The target is the ESAT-6-like protein of Faecalibacterium prausnitzii.

Target sequence: MAKIKVNVDTLRDNANQVTQQIQALESLNSRLDQLLNQIEGSWTGNASEQYLATMRQHKQKTQAMVKVLETFRDYMQRAAARFEGVDHDGATRIRNS

Starting binder: PKEFEEILEEKLKTGKKIFKGLQKNVKELEDDEDDDDDDDTLEKIIKITEKVLKLLKAFRKEFVDDFKQISKEYKKIEKEKKE

Predicted structure:
């Protein structure tokens, strides 16, 4: 009875936590862009070029992570809606076995 | 300078491992899409989402630590320019 509703609520809470982590990662990438601009504007030579290349790898990895997490968050929200819909619309009809 | 590059390379390796673990768990959910919509399926989904959340929090912590270290080293270089 309440087991599916508790599990749907848990799944939605986990989706909200994923959203919060996505926002934190995007904020970190924005701060990284600001740092890269400072380095590019005031620091020259081979050492600065290596730092910029490494920082771009961090940025690209974080962007890839965000895309994976957005897909995952969307899946979690759809799963929650799917199980909630079964509970509301047709649990009696479907469970008539 | 060499030490800084070695630290960054090690942090990139750690982040890569965490990212691969994340992708594996997400793929496990995609492989289960053909399963029935029942309580056992929902419980599996919740367990995998909790594993993904643990990995995500670990990755974010590593990124924050990396960013702090990079910022600290850059500030040291700026101070040395004044002298």
């Amino acid at each position: 009875m309440a087991k599916i509703k508790v599990n749907v609520d848990t799944l939605r809470d986990n989706a909200n936590q994923v959203t919060q982590q996505i926002q934190a990662l995007e904020s970190l990438n924005s701060r990284l862009d600001q740092l890269l601009n400072q380095i590019e504007g005031s620091w020259t030579g081979n050492a600065s070029e290596q730092y910029l290349a490494t920082m771009r790898q961090h940025k690209q990895k974080t962007q890839a992570m965000v895309k994976v997490l957005e897909t995952f968050r969307d899946y979690m929200q759809r799963a929650a809606a799917r199980f909630e819909g079964v509970d509301h619309d047709g649990a009696t009809r479907i469970r008539n076995s | 300078p060499k030490e800084f590059e070695e630290i960054l390379e090690e942090k990139l390796k750690t982040g890569k491992k965490i990212f691969k673990g994340l992708q594996k768990n997400v793929k496990e959910l995609e492989d289960d899409e053909d399963d029935d919509d029942d309580d056992d399926t929902l419980e599996k989904i919740i367990k995998i989402t909790e594993k993904v959340l643990k990995l995500l929090k670990a990755f974010r912590k590593e990124f924050v630590d990396d960013f702090k270290q990079i910022s600290k080293e850059y500030k040291k270089i700026e101070k040395e320019k004044k002298e």

All structures and binding effects here are computed estimates, and none has been tested by experiment.

## Variant 1

Binder V26, I45, L53 and V64 touch target F72, L11, V18 and L28, respectively. Will the target be bound less tightly after V26A+I45V+L53Y+V64T?

Yes, predicted binding is weaker, so the starting design stays. No reliable pose emerges, but shrinking nonpolar side chains or crowding position 53 may be responsible.

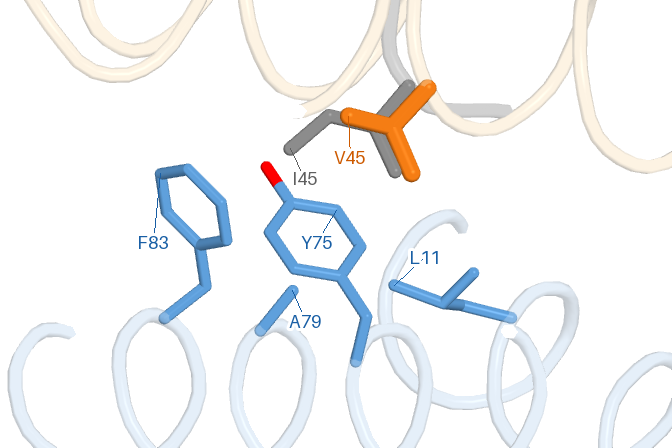
I45V beside target L11, Y75, A79 and F83, with the old side chain gray, the new one orange and target residues blue. Throughout, dashed lines are the polar contacts of just the one model drawn; a bond that most other predictions lack is treated as absent in the text.

## Variant 2

Binder L53 rests on target N14, Q17 and V18, and L56 on Q21 and L69. Binder E33 and D66 graze target Y75 and H58. Does E33K+L53F+L56E+D66G hurt binding?

Yes, it badly hurts predicted binding and is dropped. The pose is uncertain, though a charge near nonpolar target L69 and a helix-loosening glycine are plausible causes.

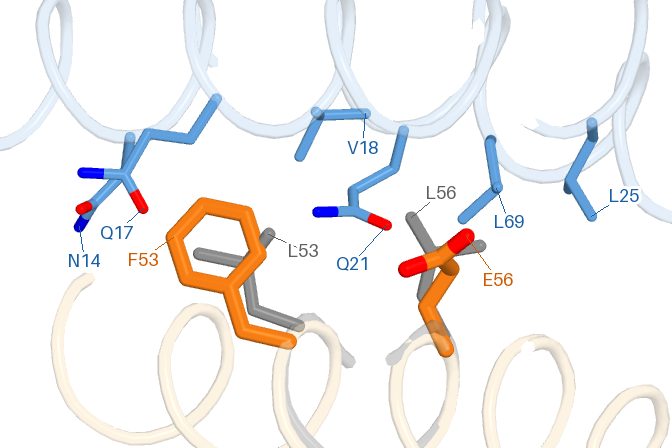
L56E and L53F near target V18, Q21 and L69.

## Variant 3

Binder L8 touches target Y51, T54 and M55, L42 meets N7 and F83, E50 grazes T10 and N14, and R60 hydrogen-bonds to Q21. Would L8M+L42F+E50Q+R60M count as affinity-maturing?

No, it erodes predicted affinity and is discarded. Its contacts are uncertain, but phenylalanine may crowd position 42, and methionine cannot donate arginine's hydrogen bond.

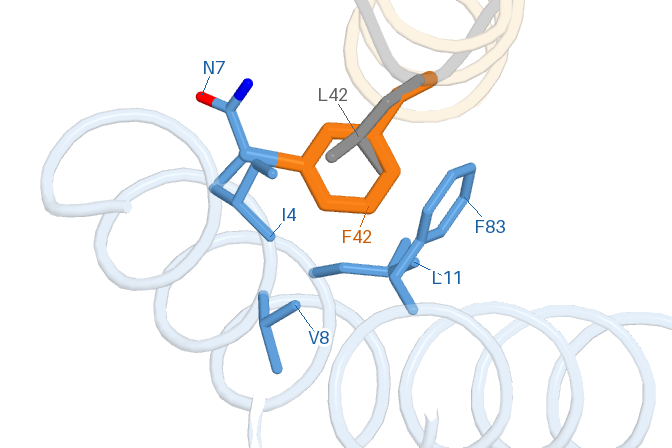
L42F near target N7, L11 and F83.

## Variant 4

Binder I46 lies against target N7 and T10, while K57 brushes Q17 and Q21. What would you expect I46P+K57L to do to binding, if anything?

Weaken it, according to the prediction, so neither change is kept. The binder cannot be placed reliably, perhaps because proline disrupts its second helix.

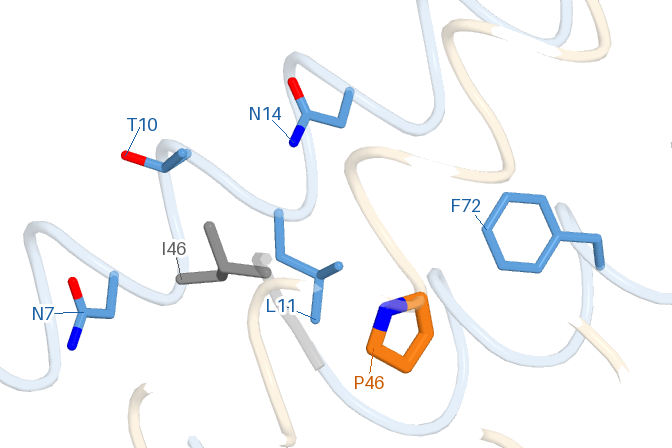
I46P laid onto the earlier design's pose, near target N7, T10 and L11.

## Variant 5

Binder Y74 hydrogen-bonds to target S42 and the Q38 backbone, and touches L35 and I39. Binder D38 grazes target F83, V52 meets F72, and F59 meets L25. Will binding be looser after D38I+V52W+F59Y+Y74D?

Yes, it is predicted to be far looser, and the variant is dropped. No dependable pose results. Aspartate may forfeit the ring's packing, and tryptophan may overfill position 52.

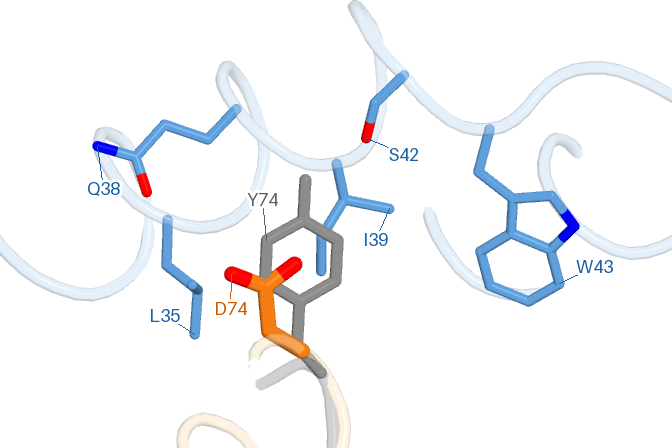
Y74D near target Q38, I39 and S42.

## Variant 6

Binder L8 touches target Y51, T54 and M55, K16 and D38 graze K61 and F83, and Y74 hydrogen-bonds to Q38 and S42. Does L8M+K16P+D38P+Y74F hurt binding?

No, predicted binding is essentially unchanged, and nothing is adopted. Binder M8 retains only target M55, while P38 settles against F83. Binder F74 keeps packing without hydrogen bonds, suggesting that the ring matters more than the hydroxyl.

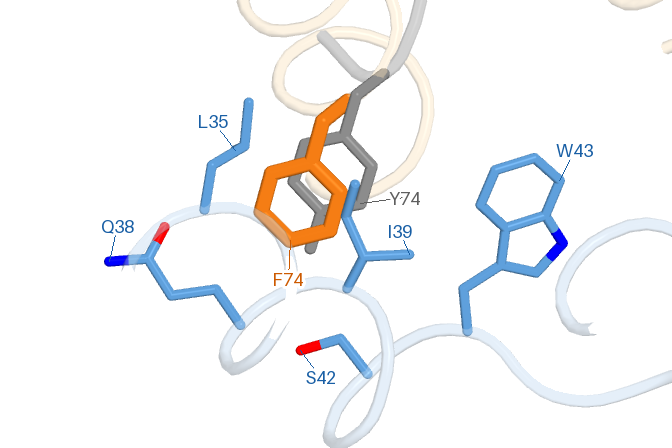
Y74F near target L35, Q38, I39 and S42.

## Variant 7

Binder R60 hydrogen-bonds to target Q21, and F67 lies against R31, L32 and L35. Would R60K+F67Y mature affinity?

No, predicted affinity stays flat, so the starting design remains. Both replacements preserve those contacts, probably because their chemistry is so similar to the originals.

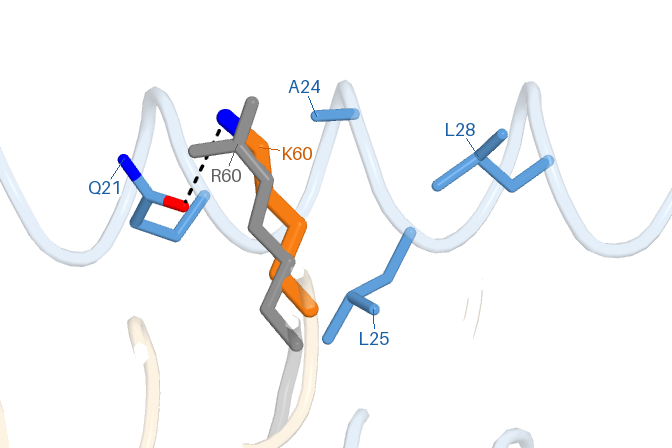
R60K near target Q21, A24 and L25.

## Variant 8

Binder I45 touches target L11, and F59 touches L25. What should I45M+F59Y do to binding strength?

Probably nothing: predicted binding holds level, and neither is kept. Binder M45 additionally reaches target Y75, A79 and F83, and Y59 hydrogen-bonds to T62. The contacts do not explain why these additions bring no benefit.

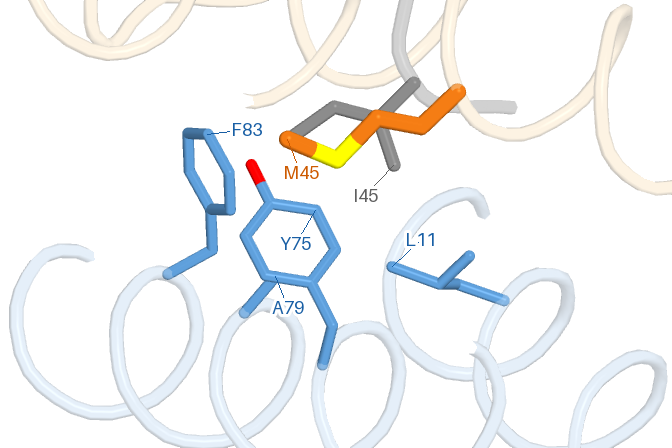
I45M near target L11, Y75, A79 and F83.

## Variant 9

Binder L56 meets target Q21 and L69, while binder F63, V64 and F67 cover the patch around target L28 and L32. Will the target be held less tightly after L56Q+F63Y+V64L+F67W?

Yes, the predicted hold is weaker, and the changes are discarded. The pose is unclear, but added polarity and bulk may suit these leucine-rich surfaces poorly.

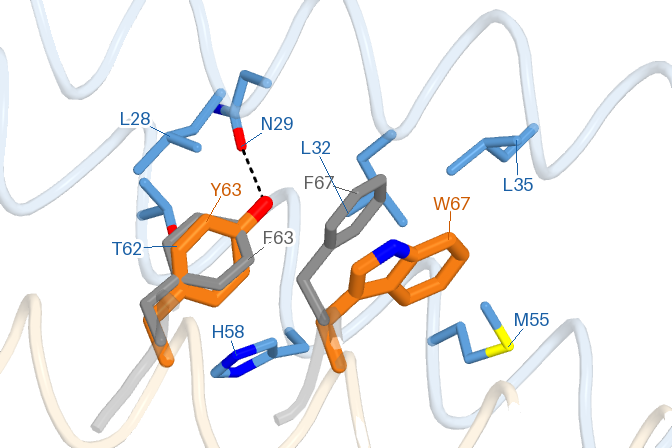
F63Y and F67W near target L28, L32, L35 and T62.

## Variant 10

Binder T41 rests on target F83, and D66 brushes H58. Does T41K+D66E harm binding?

No, modeled binding is about the same, and neither is adopted. Binder E66 hydrogen-bonds to target H58, while K41 brings a positive charge near target R82. A gain and a repulsion may cancel.

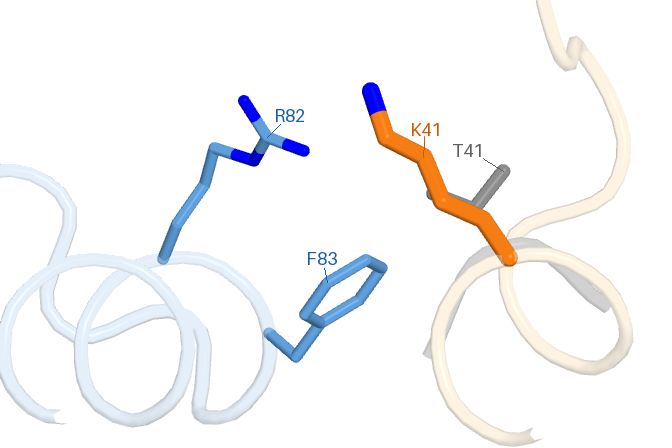
T41K near target R82 and F83.

## Variant 11

Binder G15 has no lasting target contact, while T49 hydrogen-bonds to target N14 and touches F72 and M76. Would G15T+T49S be considered affinity-maturing?

Yes, predicted affinity improves, making this the best design so far. Binder S49 keeps the same contacts, and T15 only grazes target M65. Replacing glycine may steady the first helix, though neither change is tested alone.

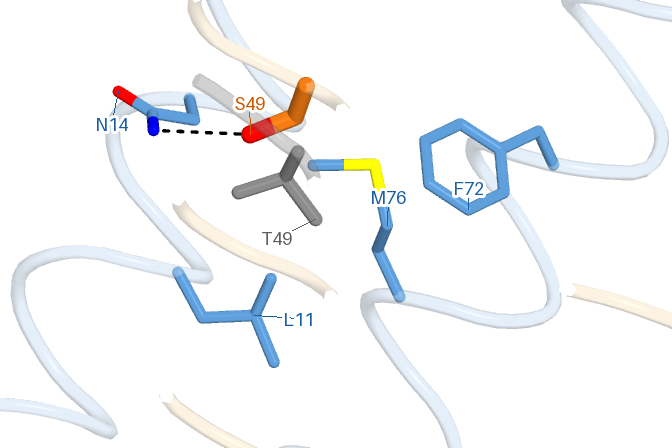
T49S near target N14, F72 and M76.

## Variant 12

Binder S49 hydrogen-bonds to target N14, and F67 touches R31, L32 and L35. Binder K16 and D65 lack steady partners. What would you expect from K16Q+S49T+D65E+F67Q?

Weaker binding is predicted, so none is kept. Binder Q16 reaches target K61 and T49 retains serine's contacts, but Q67 loses R31 and L35 while hydrogen-bonding to the L28 backbone. Reduced nonpolar packing may outweigh that bond.

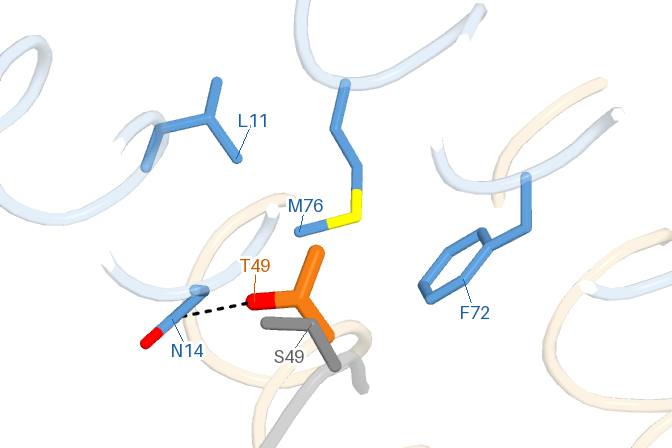
S49T near target N14, F72 and M76.

## Variant 13

Binder D37 skims target F83, and V64 touches L28. Will the target be bound less tightly after D37E+V64Y?

No, about equally tightly in the prediction, and neither is carried forward. Both positions keep their partners, so the extra bulk apparently finds little to grip.

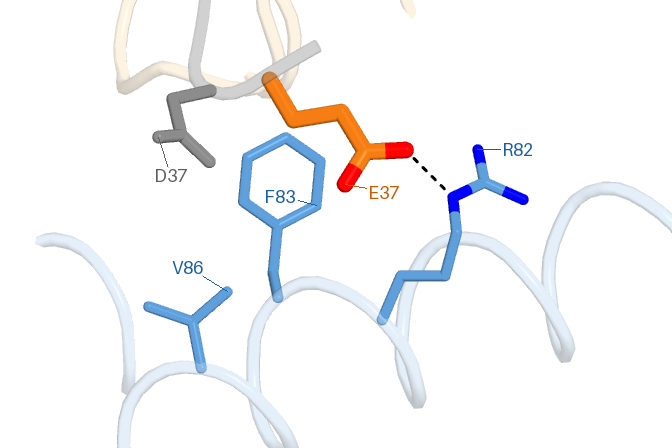
D37E near target R82, F83 and V86.

## Variant 14

Binder F67 touches target R31, L32 and L35, and Y74 meets Q38 and I39 and hydrogen-bonds to S42. Binder T41 and E83 now have no steady contacts. Does T41S+F67I+Y74W+E83N hurt binding?

No, it helps predicted binding and becomes the best design so far. Binder W74 spans target I39, S42 and W43, I67 meets L28, and T15 gains a hydrogen bond to H58. Tryptophan's broader ring may contribute, but the four changes cannot be separated.

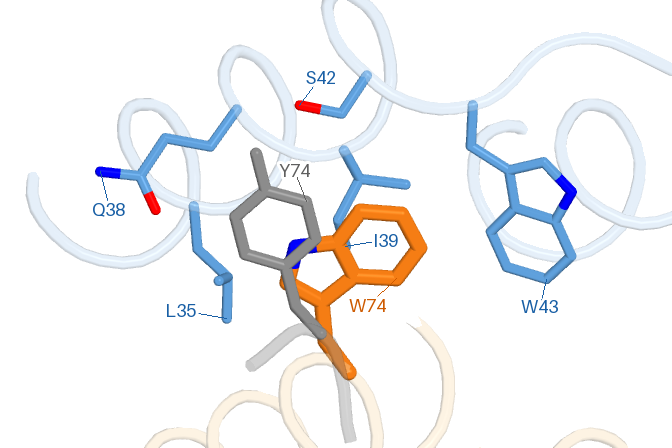
Y74W near target I39, S42 and W43.

## Variant 15

Binder P1 makes a backbone hydrogen bond to target Y51, and F59 touches L25 and M65. Would P1Y+F59Y mature affinity?

No, computed affinity erodes, and both are dropped. Binder Y1 trades the bond for contact with target W43, and Y59 hydrogen-bonds to T62. Binder I18 and F19 lose target M65 and V68, suggesting that the first helix sits less snugly.

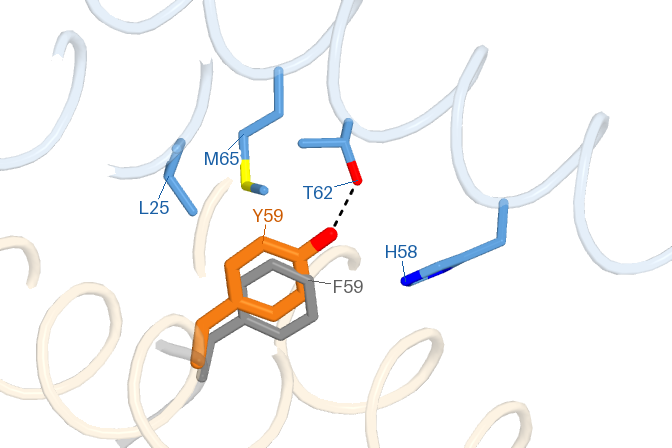
F59Y near target L25, T62 and M65.

## Variant 16

Binder L42 and I46 both touch target N7 and L11, R60 hydrogen-bonds to Q21, and E9 grazes T54. How should E9M+L42E+I46M+R60H affect binding?

It is expected to weaken it, and is discarded. Binder E42 hydrogen-bonds to target N7, but both E42 and M46 lose L11, and H60 loses Q21. Uncovering that target leucine is a plausible cost.

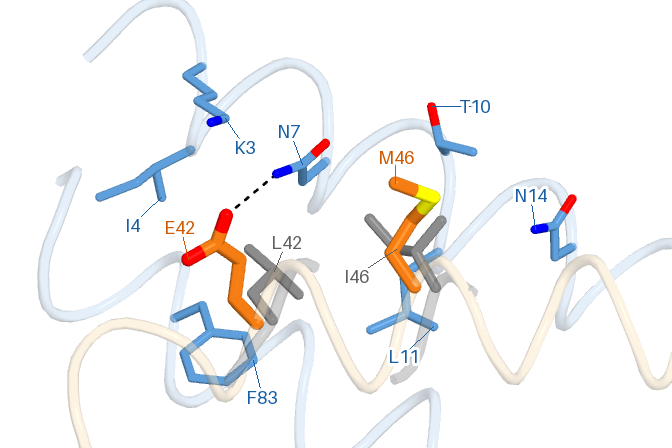
L42E and I46M near target N7, T10, L11 and F83.

## Variant 17

Binder D34 sits in a loop without steady target contact, and D66 only brushes target H58. Will binding be less tight after D34E+D66L?

No, it is predicted to be far tighter, giving the best design so far. Binder L66 and T15 now press against target H58, while binder E34 remains unengaged. Leucine probably covers the histidine ring better and favors the helix, though its effect is not isolated.

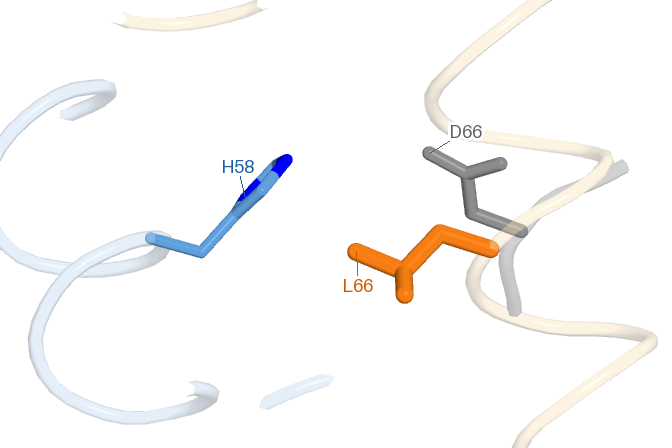
D66L beside target H58.

## Variant 18

Binder E30 grazes target T71, and I77 rests on W43. Does E30K+I77K hurt binding?

No, predicted binding is essentially unchanged, and neither is kept. Binder K30 has no steady partner, while K77 still touches target W43, presumably through its hydrocarbon stem.

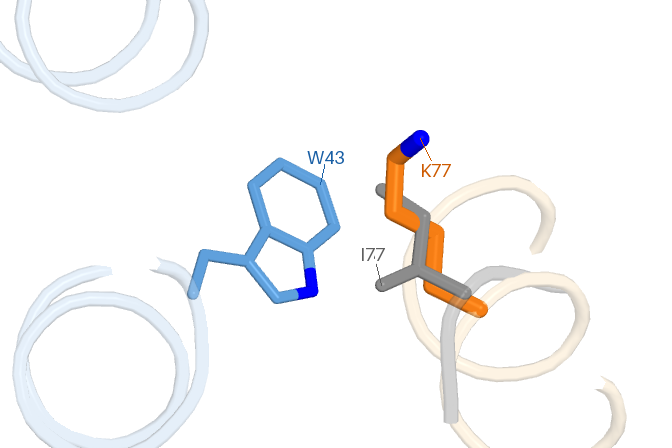
I77K beside target W43.

## What the predictions favor

The best design overall carries G15T+D34E+T41S+T49S+D66L+F67I+Y74W+E83N and is predicted to bind far better than the start.

Final binder: PKEFEEILEEKLKTTKKIFKGLQKNVKELEDDEEDDDDDDSLEKIIKISEKVLKLLKAFRKEFVDLIKQISKEWKKIEKEKKN

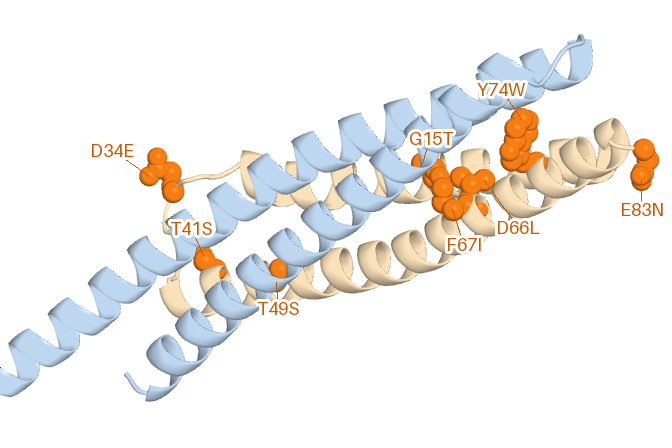
The final complex, with the target pale blue, the binder pale orange and side chains that differ from the start as orange spheres.

The predictions favor a long, mostly nonpolar face across two helices. On the first, binder F4, L8, F19, L22, V26 and L29 cover the target from Y51 to Y75. On the second, binder L42 and I46 cover target L11, while L53, L56, F59 and F63 follow target V18, L69, L25 and L32.

The improved designs have leucine at binder position 66 and threonine at 15 against target H58, serine at 49 bonding to target N14, isoleucine at 67 near target L32, and tryptophan at 74 against target W43. These arrive in groups, so individual credit is uncertain. Lysine appears tolerated at binder positions 60 and 77.

With the same caution, the predictions disfavor acidic residues at binder positions 42, 56 and 74, proline at 46, glutamine at 67, and aromatic rings at 52 or 53. Extra hydrogen bonds do not reliably help, especially when they come at the expense of nonpolar packing.